The binder covers a groove-like stretch of the target that mixes several chemistries: a patch of aromatic and aliphatic side chains, arginines beside them, acidic residues around the edge, and a proline-containing loop. The target is a thermonuclease family protein from Solirubrobacterales bacterium, and the binder is an antibody Fv. All structures and outcomes here were computed with a model, not measured, so whether any design really binds is unknown.

Target sequence: MAKVDRVVDGDTAKVFVNGQDEYVRYIGIDTPESVKEGAPVECYGKEASRYNEQLLARNPQVRLVFDREKRDQYGRLLAYVYSGPILLQSELLRGGYATTLEIPPNTSKADQFAELESEAREAGRGLWSAC

Starting design, VH then VL: VH: QVQLQESGPGLVAPSQSLSITCTVSGFSETFLIDNWVRQPPGKGLEWLGMIRDDGNTYYNSALKSRLSISKDNSKSQVFLKMNSLHTDDTARYYCARTTPKGKAYWGQGTTVTVSS VL: DIVLTQSPASLSASVGETVTITCRASGNIIQRLAWYQQKQGKSPQLLVYYTSRLADGVPSRFSGSGSGTQYSLKINSLQPDDFGSYYCQHSGPPPTFGGGTKLEIK

The predicted pose of the binder on its target:
């Protein structure tokens, strides 16, 4: 459905979809800032960005699943991003590369994501031990 | 460091046009909204319009017929044009840049007086 | 366009008090609401975005809440630096500002 052109950071990617370039913001998660533009790179931000790249490297074709709001005020697509059976948000949370960020009305997976974040925190994964 | 600075005409006659330039420094160009906001003396903030990274513009519905917003990314400039000025358009005019990570950067504003 | 009605228009309070400012929207704005503080002679500064998220450097005594058409900003334990004007803003499209609330020393 969409071809990933590049990762922007741990929760954002540039894709080609329906004949157009688009930016996709991953619903329900927040990764540390990895881009050095007017602000310092946050702890574990580069790690999250690299992991997002690794998740997509084998299959840059992704399926975008929308929630209630399709776009944010910046014009980015808001989606759950699947690479085959893998939901990227779940893997980023499970590995300790992201925290949850629930912004209504796009909260369909909020409980699932909270559980994954709690699991990663209790196990001391990624940012939960390194930061 | 991020800085926005408005440059405008100061005094303009009624029925003429207003042009204001916002010059932005210290930024990268990702996921940004550039806003124009005005504040008449002793009054509240009034949003005028915005331009996104993709070039799409949005305007205050009451003022839309008189407003034009554009940008020149090569010069890091955002432009506001307002036609058919009235004395009620006297205000301090601000440009402001917002990001999805909860950052908002405002210029110090430029005063425009519309008077004969 | 969404009309935002702030209440009260002005408010007098003493240092150490807790105050609440409300913002009512003419339609559901799905928690796309921000709060700005403006001190006299200064540009506005962002306090809260997405209803309840504090902007960087904003003290935790500020808090935002709300849903649907009803939103509020709460300031616990007022400090001298908190006096000034407060504006709610719907982030759009298109964005709109509330009429403002002036918070003055009692």
């Amino acid at each position: 459905m969409a071809k990933v052109d590049r990762v922007v950071d741990g929760d954002t990617a540039k894709v080609f979809v329906n004949g157009q370039d688009e930016y996709v913001r991953y619903i329900g998660i927040d990764t540390p800032e990895s881009v050095k533009e007017g602000a310092p790179v946050e702890c574990y931000g580069k790690e999250a960005s690299r992991y997002n790249e690794q998740l997509l490297a084998r299959n840059p074709q992704v399926r975008l699943v929308f929630d209630r709001e399709k776009r944010d005020q910046y014009g980015r697509l808001l989606a759950y991003v699947y690479s085959g059976p893998i939901l990227l948000q779940s893997e980023l949370l499970r590995g300790g590369y992201a925290t949850t960020l629930e912004i209504p009305p796009n909260t369909s997976k909020a409980d699932q994501f909270a559980e994954l974040e709690s699991e990663a925190r209790e196990a001391g994964r990624g940012l939960w031990s390194a930061c | 460091q991020v800085q926005l600075q408005e440059s405008g005409p100061g005094l303009v006659a009624p029925s003429q046009s207003l042009s204001i330039t916002c010059t932005v420094s210290g930024f990268s160009e990702t996921f940004l909204i550039d806003n124009w906001v005005r504040q008449p003396p002793g009054k509240g903030l009034e949003w005028l319009g915005m331009i996104r990274d993709d070039g799409n513009t949005y305007y205050n519905s009451a003022l839309k017929s008189r407003l034009s917003i554009s940008k020149d990314n090569s010069k890091s400039q955002v432009f506001l044009k307002m036609n058919s000025l009235h004395t009620d358009d006297t205000a301090r005019y601000y440009c402001a840049r917002t990001t999805p990570k909860g950052k908002a950067y405002w210029g110090q504003g430029t005063t425009v007086t519309v008077s004969s | 366009d969404i009309v935002l009605t702030q209440s009260p228009a002005s408010l007098s309070a003493s240092v150490g008090e807790t105050v609440t400012i409300t913002c009512r929207a003419s339609g559901n704005i799905i928690q796309r609401l921000a709060w700005y503080q403006q001190k006299q002679g200064k540009s506005p500064q962002l306090l809260v975005y997405y209803t309840s998220r504090l902007a960087d450097g904003v003290p935790s005594r500020f808090s935002g809440s709300g849903s649907g058409t009803q939103y509020s900003l709460k300031i616990n334990s007022l400090q001298p630096d908190d006096f000034g004007s407060y504006y709610c803003q719907h982030s759009g499209p298109p964005p709109t500002f509330g009429g403002g609330t002036k918070l003055e020393i009692k």

Residues are numbered sequentially along each chain. In the starting design, VH F31 packed on target V8, T12, Y23 and R76, while VH I33 and P100 both lay against target Y74. VH K101 formed salt bridges with target D11 and D30, and VH S28 hydrogen-bonded to target E37. VL covered the loop side: I30 packed on target E69 and P105, Q31 on P104, Y50 on I103 and R53 on L101.

### Variant 1: VH P100→V + VL R53→Y

This variant was a far poorer predicted binder than the starting design, which stayed the current lead. VH P100 had packed on target Y74 and R76, and VL R53 on target L101. The model could not place either replacement reliably, so their new contacts are unknown. Tyrosine lacks arginine's positive charge, which may have mattered near this acidic-edged surface, but the two changes can't be separated.

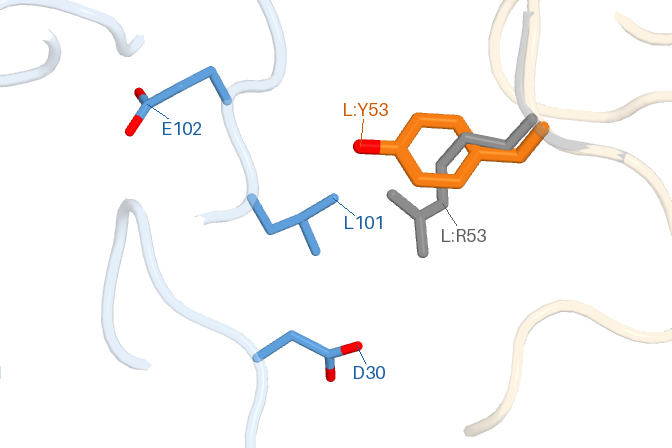
Close-up of VL R53→Y laid onto the earlier design's pose, with the old side chain gray, the new one orange and target D30, L101 and E102 blue. Only one of the repeated predictions is pictured each time, with dashes for its possible hydrogen bonds; the description keeps to bonds found in a majority of the models.

### Variant 2: VH P100→T + VL R53→Y

Predicted binding was weaker than the current lead's, so this one was not carried forward either. The same two contact points were altered: VH P100 against target Y74 and R76, and VL R53 against target L101. Again neither new side chain had a trustworthy position. Threonine is more polar than proline, which may suit the ring of Y74 less well, though VL R53→Y could equally be to blame.

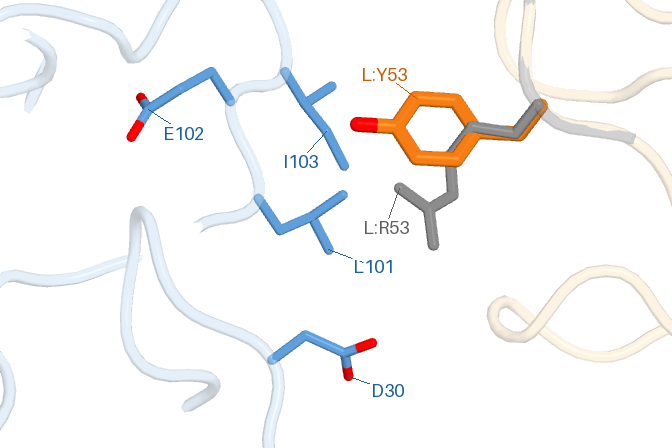
Close-up of VL R53→Y laid onto the earlier design's pose, with target D30, L101, E102 and I103.

### Variant 3: VH I33→H + VL Y50→I

The model predicted much worse binding than for the current lead, which was kept. VH I33 had packed on target Q73 and Y74, and VL Y50 on target I103. The modelled positions of the new residues were too uncertain to read. One likely factor is that histidine is more polar than isoleucine where VH had offered a greasy side chain; VL also gave up an aromatic ring.

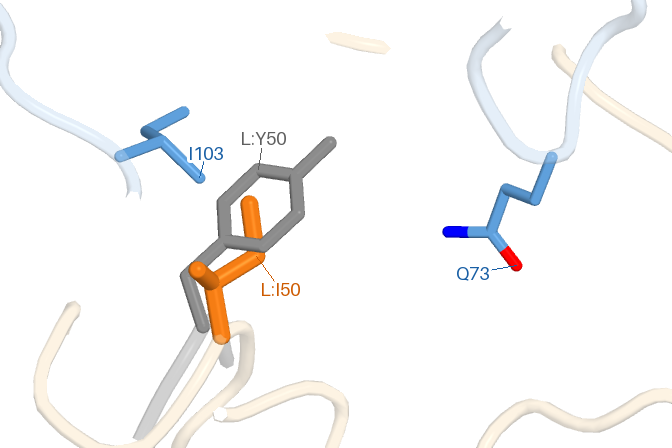
Close-up of VL Y50→I laid onto the earlier design's pose, with target Q73 and I103.

### Variant 4: VH S28→H + VL Q31→M

This pair was predicted to bind worse, and the current lead stood. VH S28 had hydrogen-bonded to target E37 and packed against it, while VL Q31 had packed on target P104. No dependable contacts could be assigned to H28 or M31. Histidine is much bulkier than serine, so a small residue may fit better beside E37, but the contacts don't settle which change did the harm.

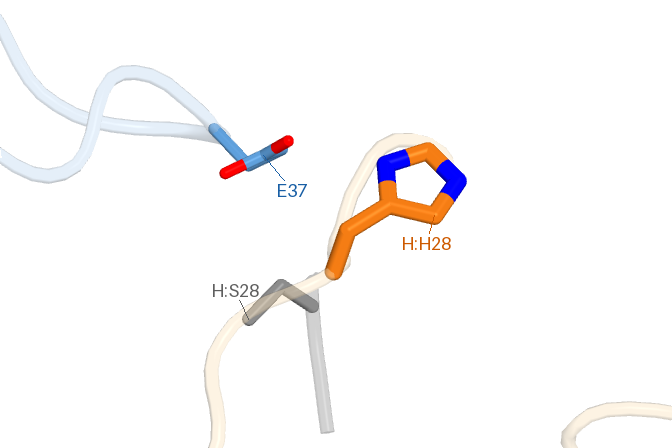
Close-up of VH S28→H with target E37.

### Variant 5: VH T30→L + VH K103→R

Here was a better predicted binder, and it became the current lead. VH T30 had made no steady contact with the target; L30 packed on target V8 and Y23. VH K103 had only grazed target A39, whereas R103 formed a salt bridge with target E33. A nonpolar side chain on a nonpolar patch and a positive charge facing a negative one both plausibly helped. The gain outweighed a lost hydrogen bond from VL R32 to the backbone of target R71.

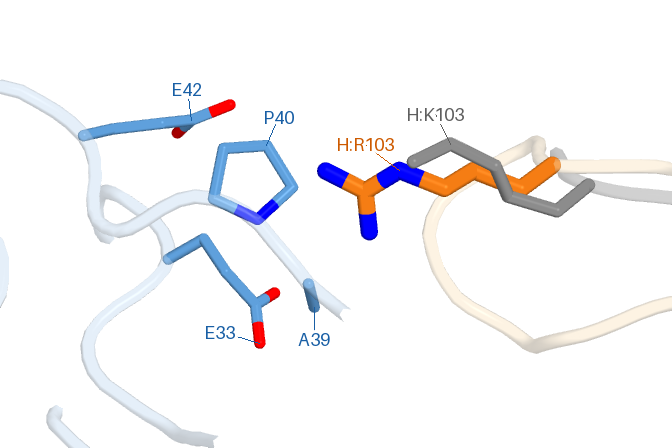
Close-up of VH K103→R with target E33, A39, P40 and E42.

### Variant 6: VH E29→S + VH I33→G

Predicted binding was far weaker than the new lead's, and the variant was dropped. VH E29 had no steady target contact to lose, but VH I33 packed on target Q73 and Y74. The new arrangement was not modelled with confidence. Glycine has no side chain to cover those two residues, which makes I33→G the more likely culprit, though not a proven one.

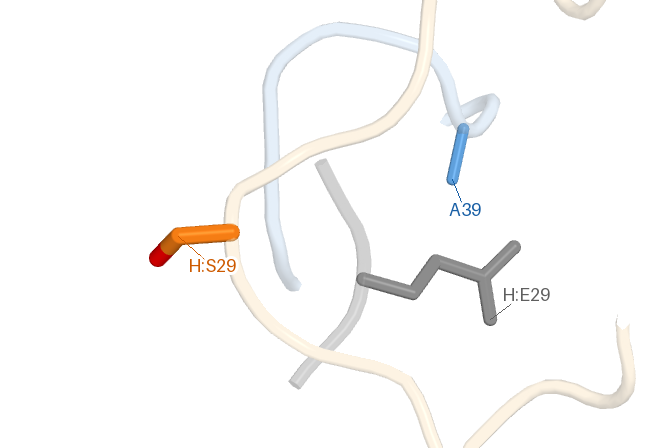
Close-up of VH E29→S laid onto the earlier design's pose, with target A39.

### Variant 7: VH I33→F + VH T98→G

This combination also came out as a far poorer predicted binder, leaving the current lead in place. VH I33 packed on target Q73 and Y74; VH T98 had only slight contact with Y74. Neither substitute was placed convincingly. Phenylalanine is nonpolar like isoleucine but larger, so the space beside Y74 may not accept the extra bulk. The simultaneous loss of T98's side chain keeps that tentative.

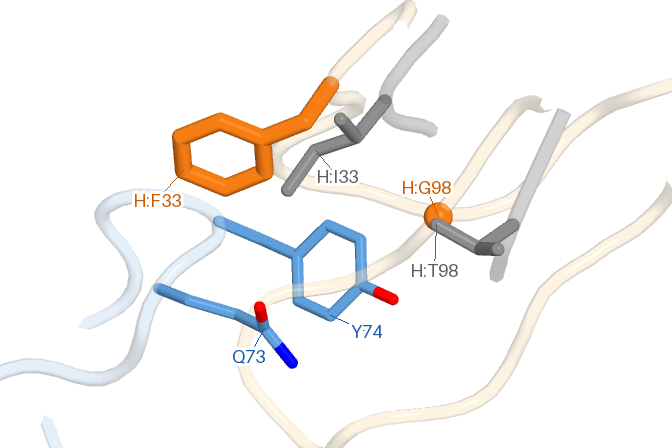
Close-up of VH I33→F and T98→G laid onto the earlier design's pose, with target Q73 and Y74.

### Variant 8: VH F31→L + VL R32→K

The model expected this variant to bind much worse, so the current lead was retained. VH F31 had packed on target T12, Y23, Y74 and R76; L31 kept only Y23 and R76. VL K32 preserved R32's salt bridge with target E69. VH L30 also lost target V8, while VH S28 gained a hydrogen bond to E37. The smaller, non-aromatic leucine probably covered the patch less well.

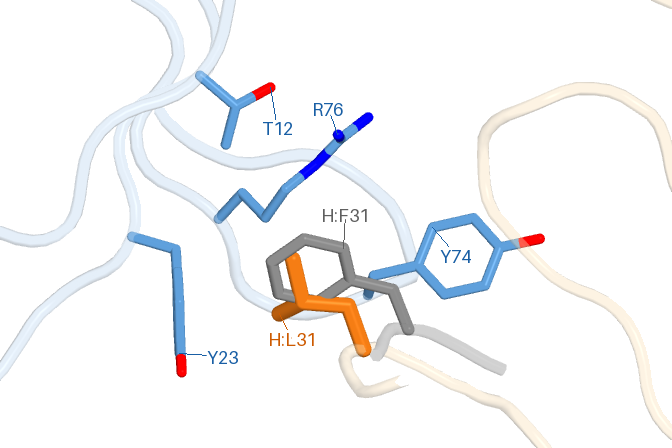
Close-up of VH F31→L with target T12, Y23, Y74 and R76.

### Variant 9: VH P100→V + VL S91→F

Much weaker binding was predicted, and nothing was carried forward. VH P100 had packed on target Y74 and R76, and VL S91 had touched target Q73 only lightly. With no reliable placement for V100 or F91, the contacts don't explain the result. Phenylalanine's bulk at a formerly light contact is one possible cause.

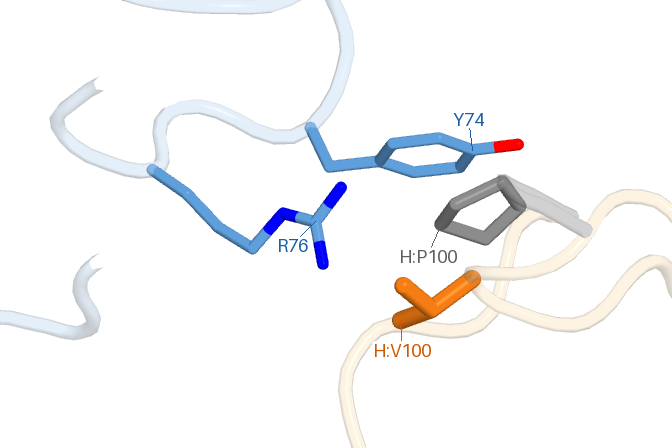
Close-up of VH P100→V with target Y74 and R76.

### Variant 10: VH P100→D + VL S91→D

Predicted binding was weaker again, and the current lead survived. On paper the contacts looked richer: VH D100 still packed on target Y74 and R76, adding a salt bridge with R76 and a backbone hydrogen bond to Y74. VL D91 hydrogen-bonded to target Q73 and packed on it. The listed contacts therefore don't explain the drop, a reminder that more contacts need not mean a better prediction.

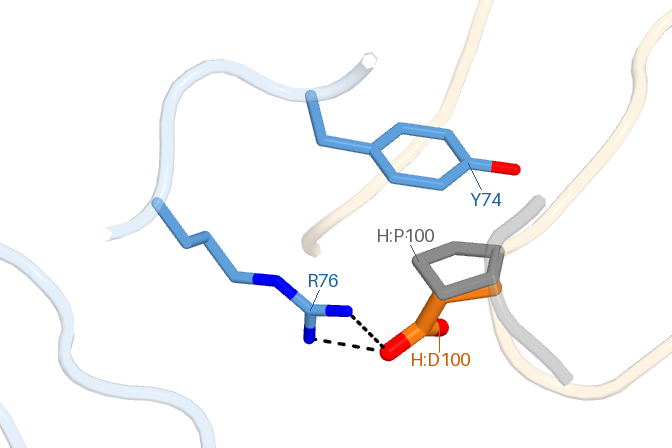
Close-up of VH P100→D with target Y74 and R76.

### Variant 11: VH L30→I + VH F31→W

This was a far poorer predicted binder than the current lead and was not adopted. VH I30 kept target Y23 but lost V8. VH W31 held on to Y23, Y74 and R76 but lost T12. VH R52 also lost a hydrogen bond to the backbone of target Q73. Tryptophan is aromatic but larger than phenylalanine, so size, not just aromaticity, may matter here.

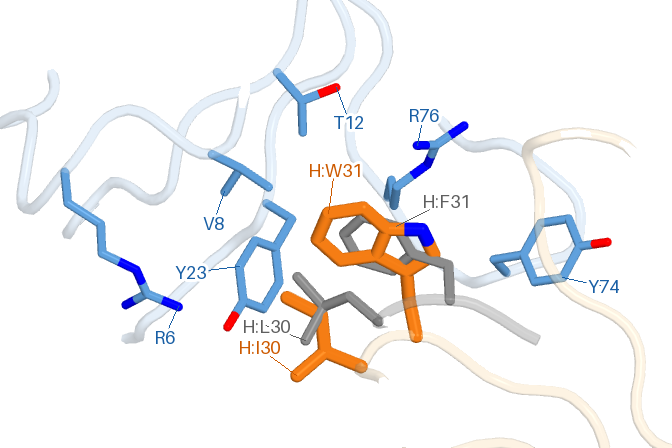
Close-up of VH F31→W and L30→I with target R6, V8, T12, Y23, Y74 and R76.

### Variant 12: VH E29→Y + VL Q31→I

Predicted binding was stronger, so this variant became the current lead. VH E29 had made no steady contact, while Y29 packed on target V35. VL I31 still packed on target P104, as Q31 had, and VL R32 gained a hydrogen bond to the backbone of P104. Nonpolar isoleucine is a natural partner for proline, though the share of each change is unknown.

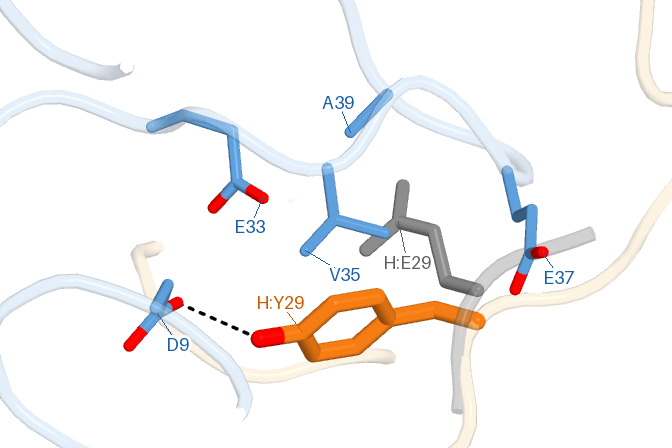
Close-up of VH E29→Y with target D9, E33, V35, E37 and A39.

### Variant 13: VH F27→L + VH Y105→N

Against the updated lead, this variant was predicted to bind worse and was set aside. VH L27 still packed on target E37, as F27 had. VH Y105, however, had hydrogen-bonded to the backbone of target G38, and N105 made no steady contact. Asparagine is smaller and may simply not reach, although F27→L may also have contributed.

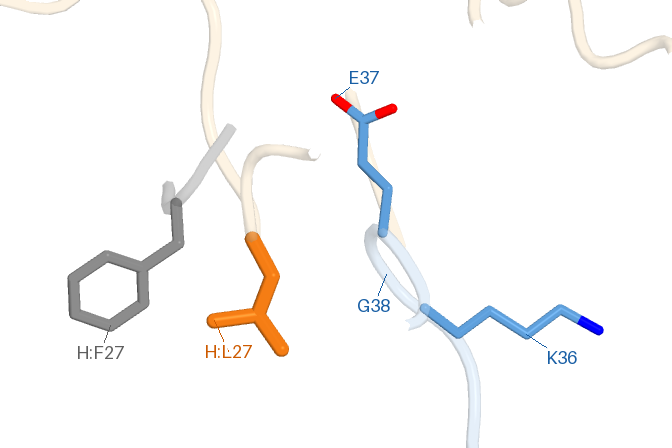
Close-up of VH F27→L with target K36, E37 and G38.

### Variant 14: VH Y29→S + VH L32→Y

The model rated this a better predicted binder, and it took over as the current lead. VH Y29's packing on target V35 was given up, but S29 hydrogen-bonded to target E37 through both its backbone and its side chain. VH position 32 only skimmed target Y74 before and after. Small, polar serine plausibly suits acidic E37; what Y32 added is unclear.

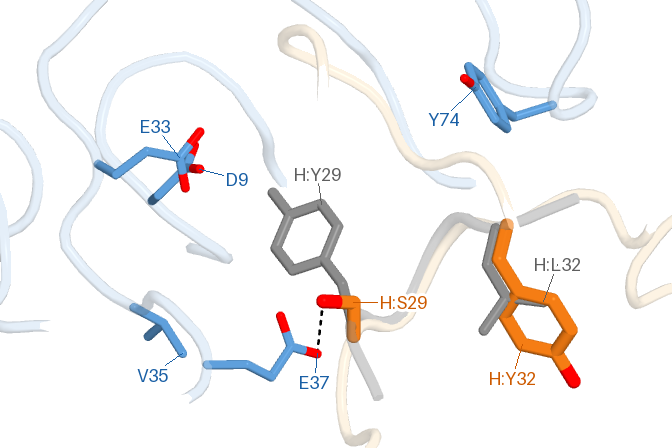
Close-up of VH Y29→S and L32→Y with target D9, E33, V35, E37 and Y74.

### Variant 15: VH F27→M + VL I31→L

Binding was predicted to be weaker, and the current lead was kept. VH M27 lost F27's packing on target E37. VL L31 kept target P104 but lost I103, and VL R32 lost its hydrogen bond to the backbone of P104. One change was arguably favorable: VL D56 no longer sat near like-charged target E42. Methionine lacks phenylalanine's aromatic ring, which may be part of the cost.

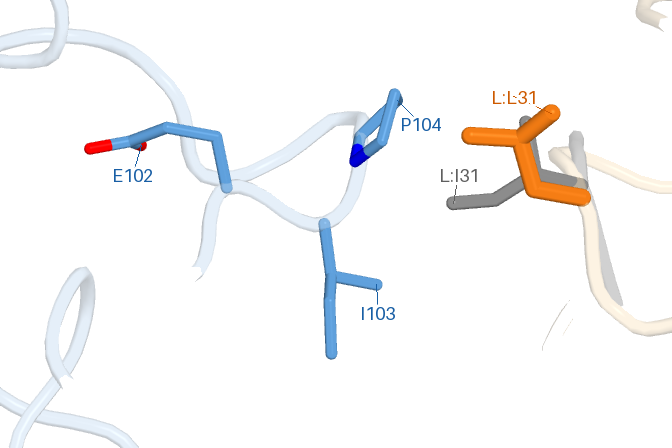
Close-up of VL I31→L with target E102, I103 and P104.

### Variant 16: VH P100→D + VL I30→L

This pair was a far poorer predicted binder, so the current lead was unchanged. VH D100 formed salt bridges with target R25 and R76 and still packed on Y74 and R76, and VH R52, D53 and D54 picked up new contacts. VL L30 shifted from target P104 to P105. Meanwhile VH L30 lost Y23, F31 lost T12 and I33 lost Q73. The loss of nonpolar packing may have outweighed the added charge pairs.

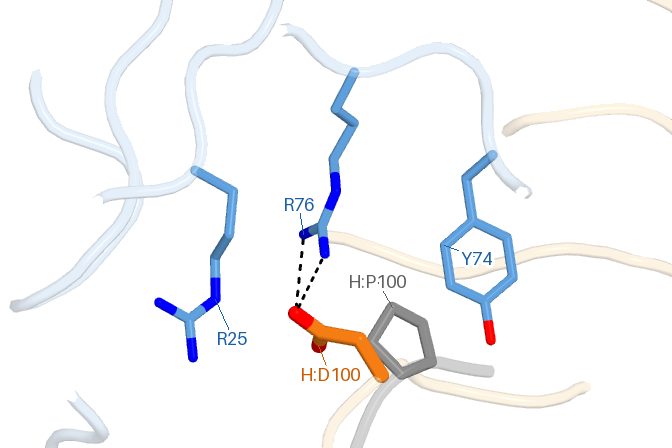
Close-up of VH P100→D with target R25, Y74 and R76.

### The overall best

The best design was variant 14, carrying VH T30→L, K103→R, E29→S and L32→Y, plus VL Q31→I. It was a far better predicted binder than the starting design.

Final design, VH then VL: VH: QVQLQESGPGLVAPSQSLSITCTVSGFSSLFYIDNWVRQPPGKGLEWLGMIRDDGNTYYNSALKSRLSISKDNSKSQVFLKMNSLHTDDTARYYCARTTPKGRAYWGQGTTVTVSS VL: DIVLTQSPASLSASVGETVTITCRASGNIIIRLAWYQQKQGKSPQLLVYYTSRLADGVPSRFSGSGSGTQYSLKINSLQPDDFGSYYCQHSGPPPTFGGGTKLEIK

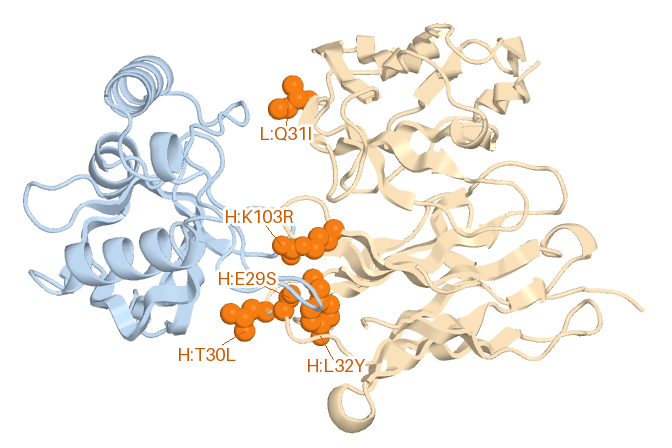
The whole final complex, with the target pale blue, the binder pale orange and the side chains that differ from the start shown as orange spheres.

### What this target wants from a binder

The predictions favor a nonpolar VH centre of closely defined size. F31 covers target T12, Y23, Y74 and R76, and both leucine and tryptophan fared worse there. I33 sits on Q73 and Y74, and histidine, glycine and phenylalanine all did worse. L30 adds cover over V8 and Y23. P100 is best kept: valine, threonine and aspartate all lost ground, even when aspartate paired with target arginines.

Around that centre, charge and polarity should match the target. VH K101 pairs with D11 and D30, R103 with E33, and small, polar S28 and S29 suit E37. VH F27 and Y105 also look worth keeping.

On VL, the predictions favor isoleucine at 30 and 31 against the I103 and P104 region, with Y50 on I103. R32 pairs with E69, and R53 with D30 while also packing on L101.

What to avoid is polar, missing or oversized side chains at the VH centre, and trading its packing for extra salt bridges. Since every variant changed two positions at once, these remain position-by-position inferences, best tested one change at a time.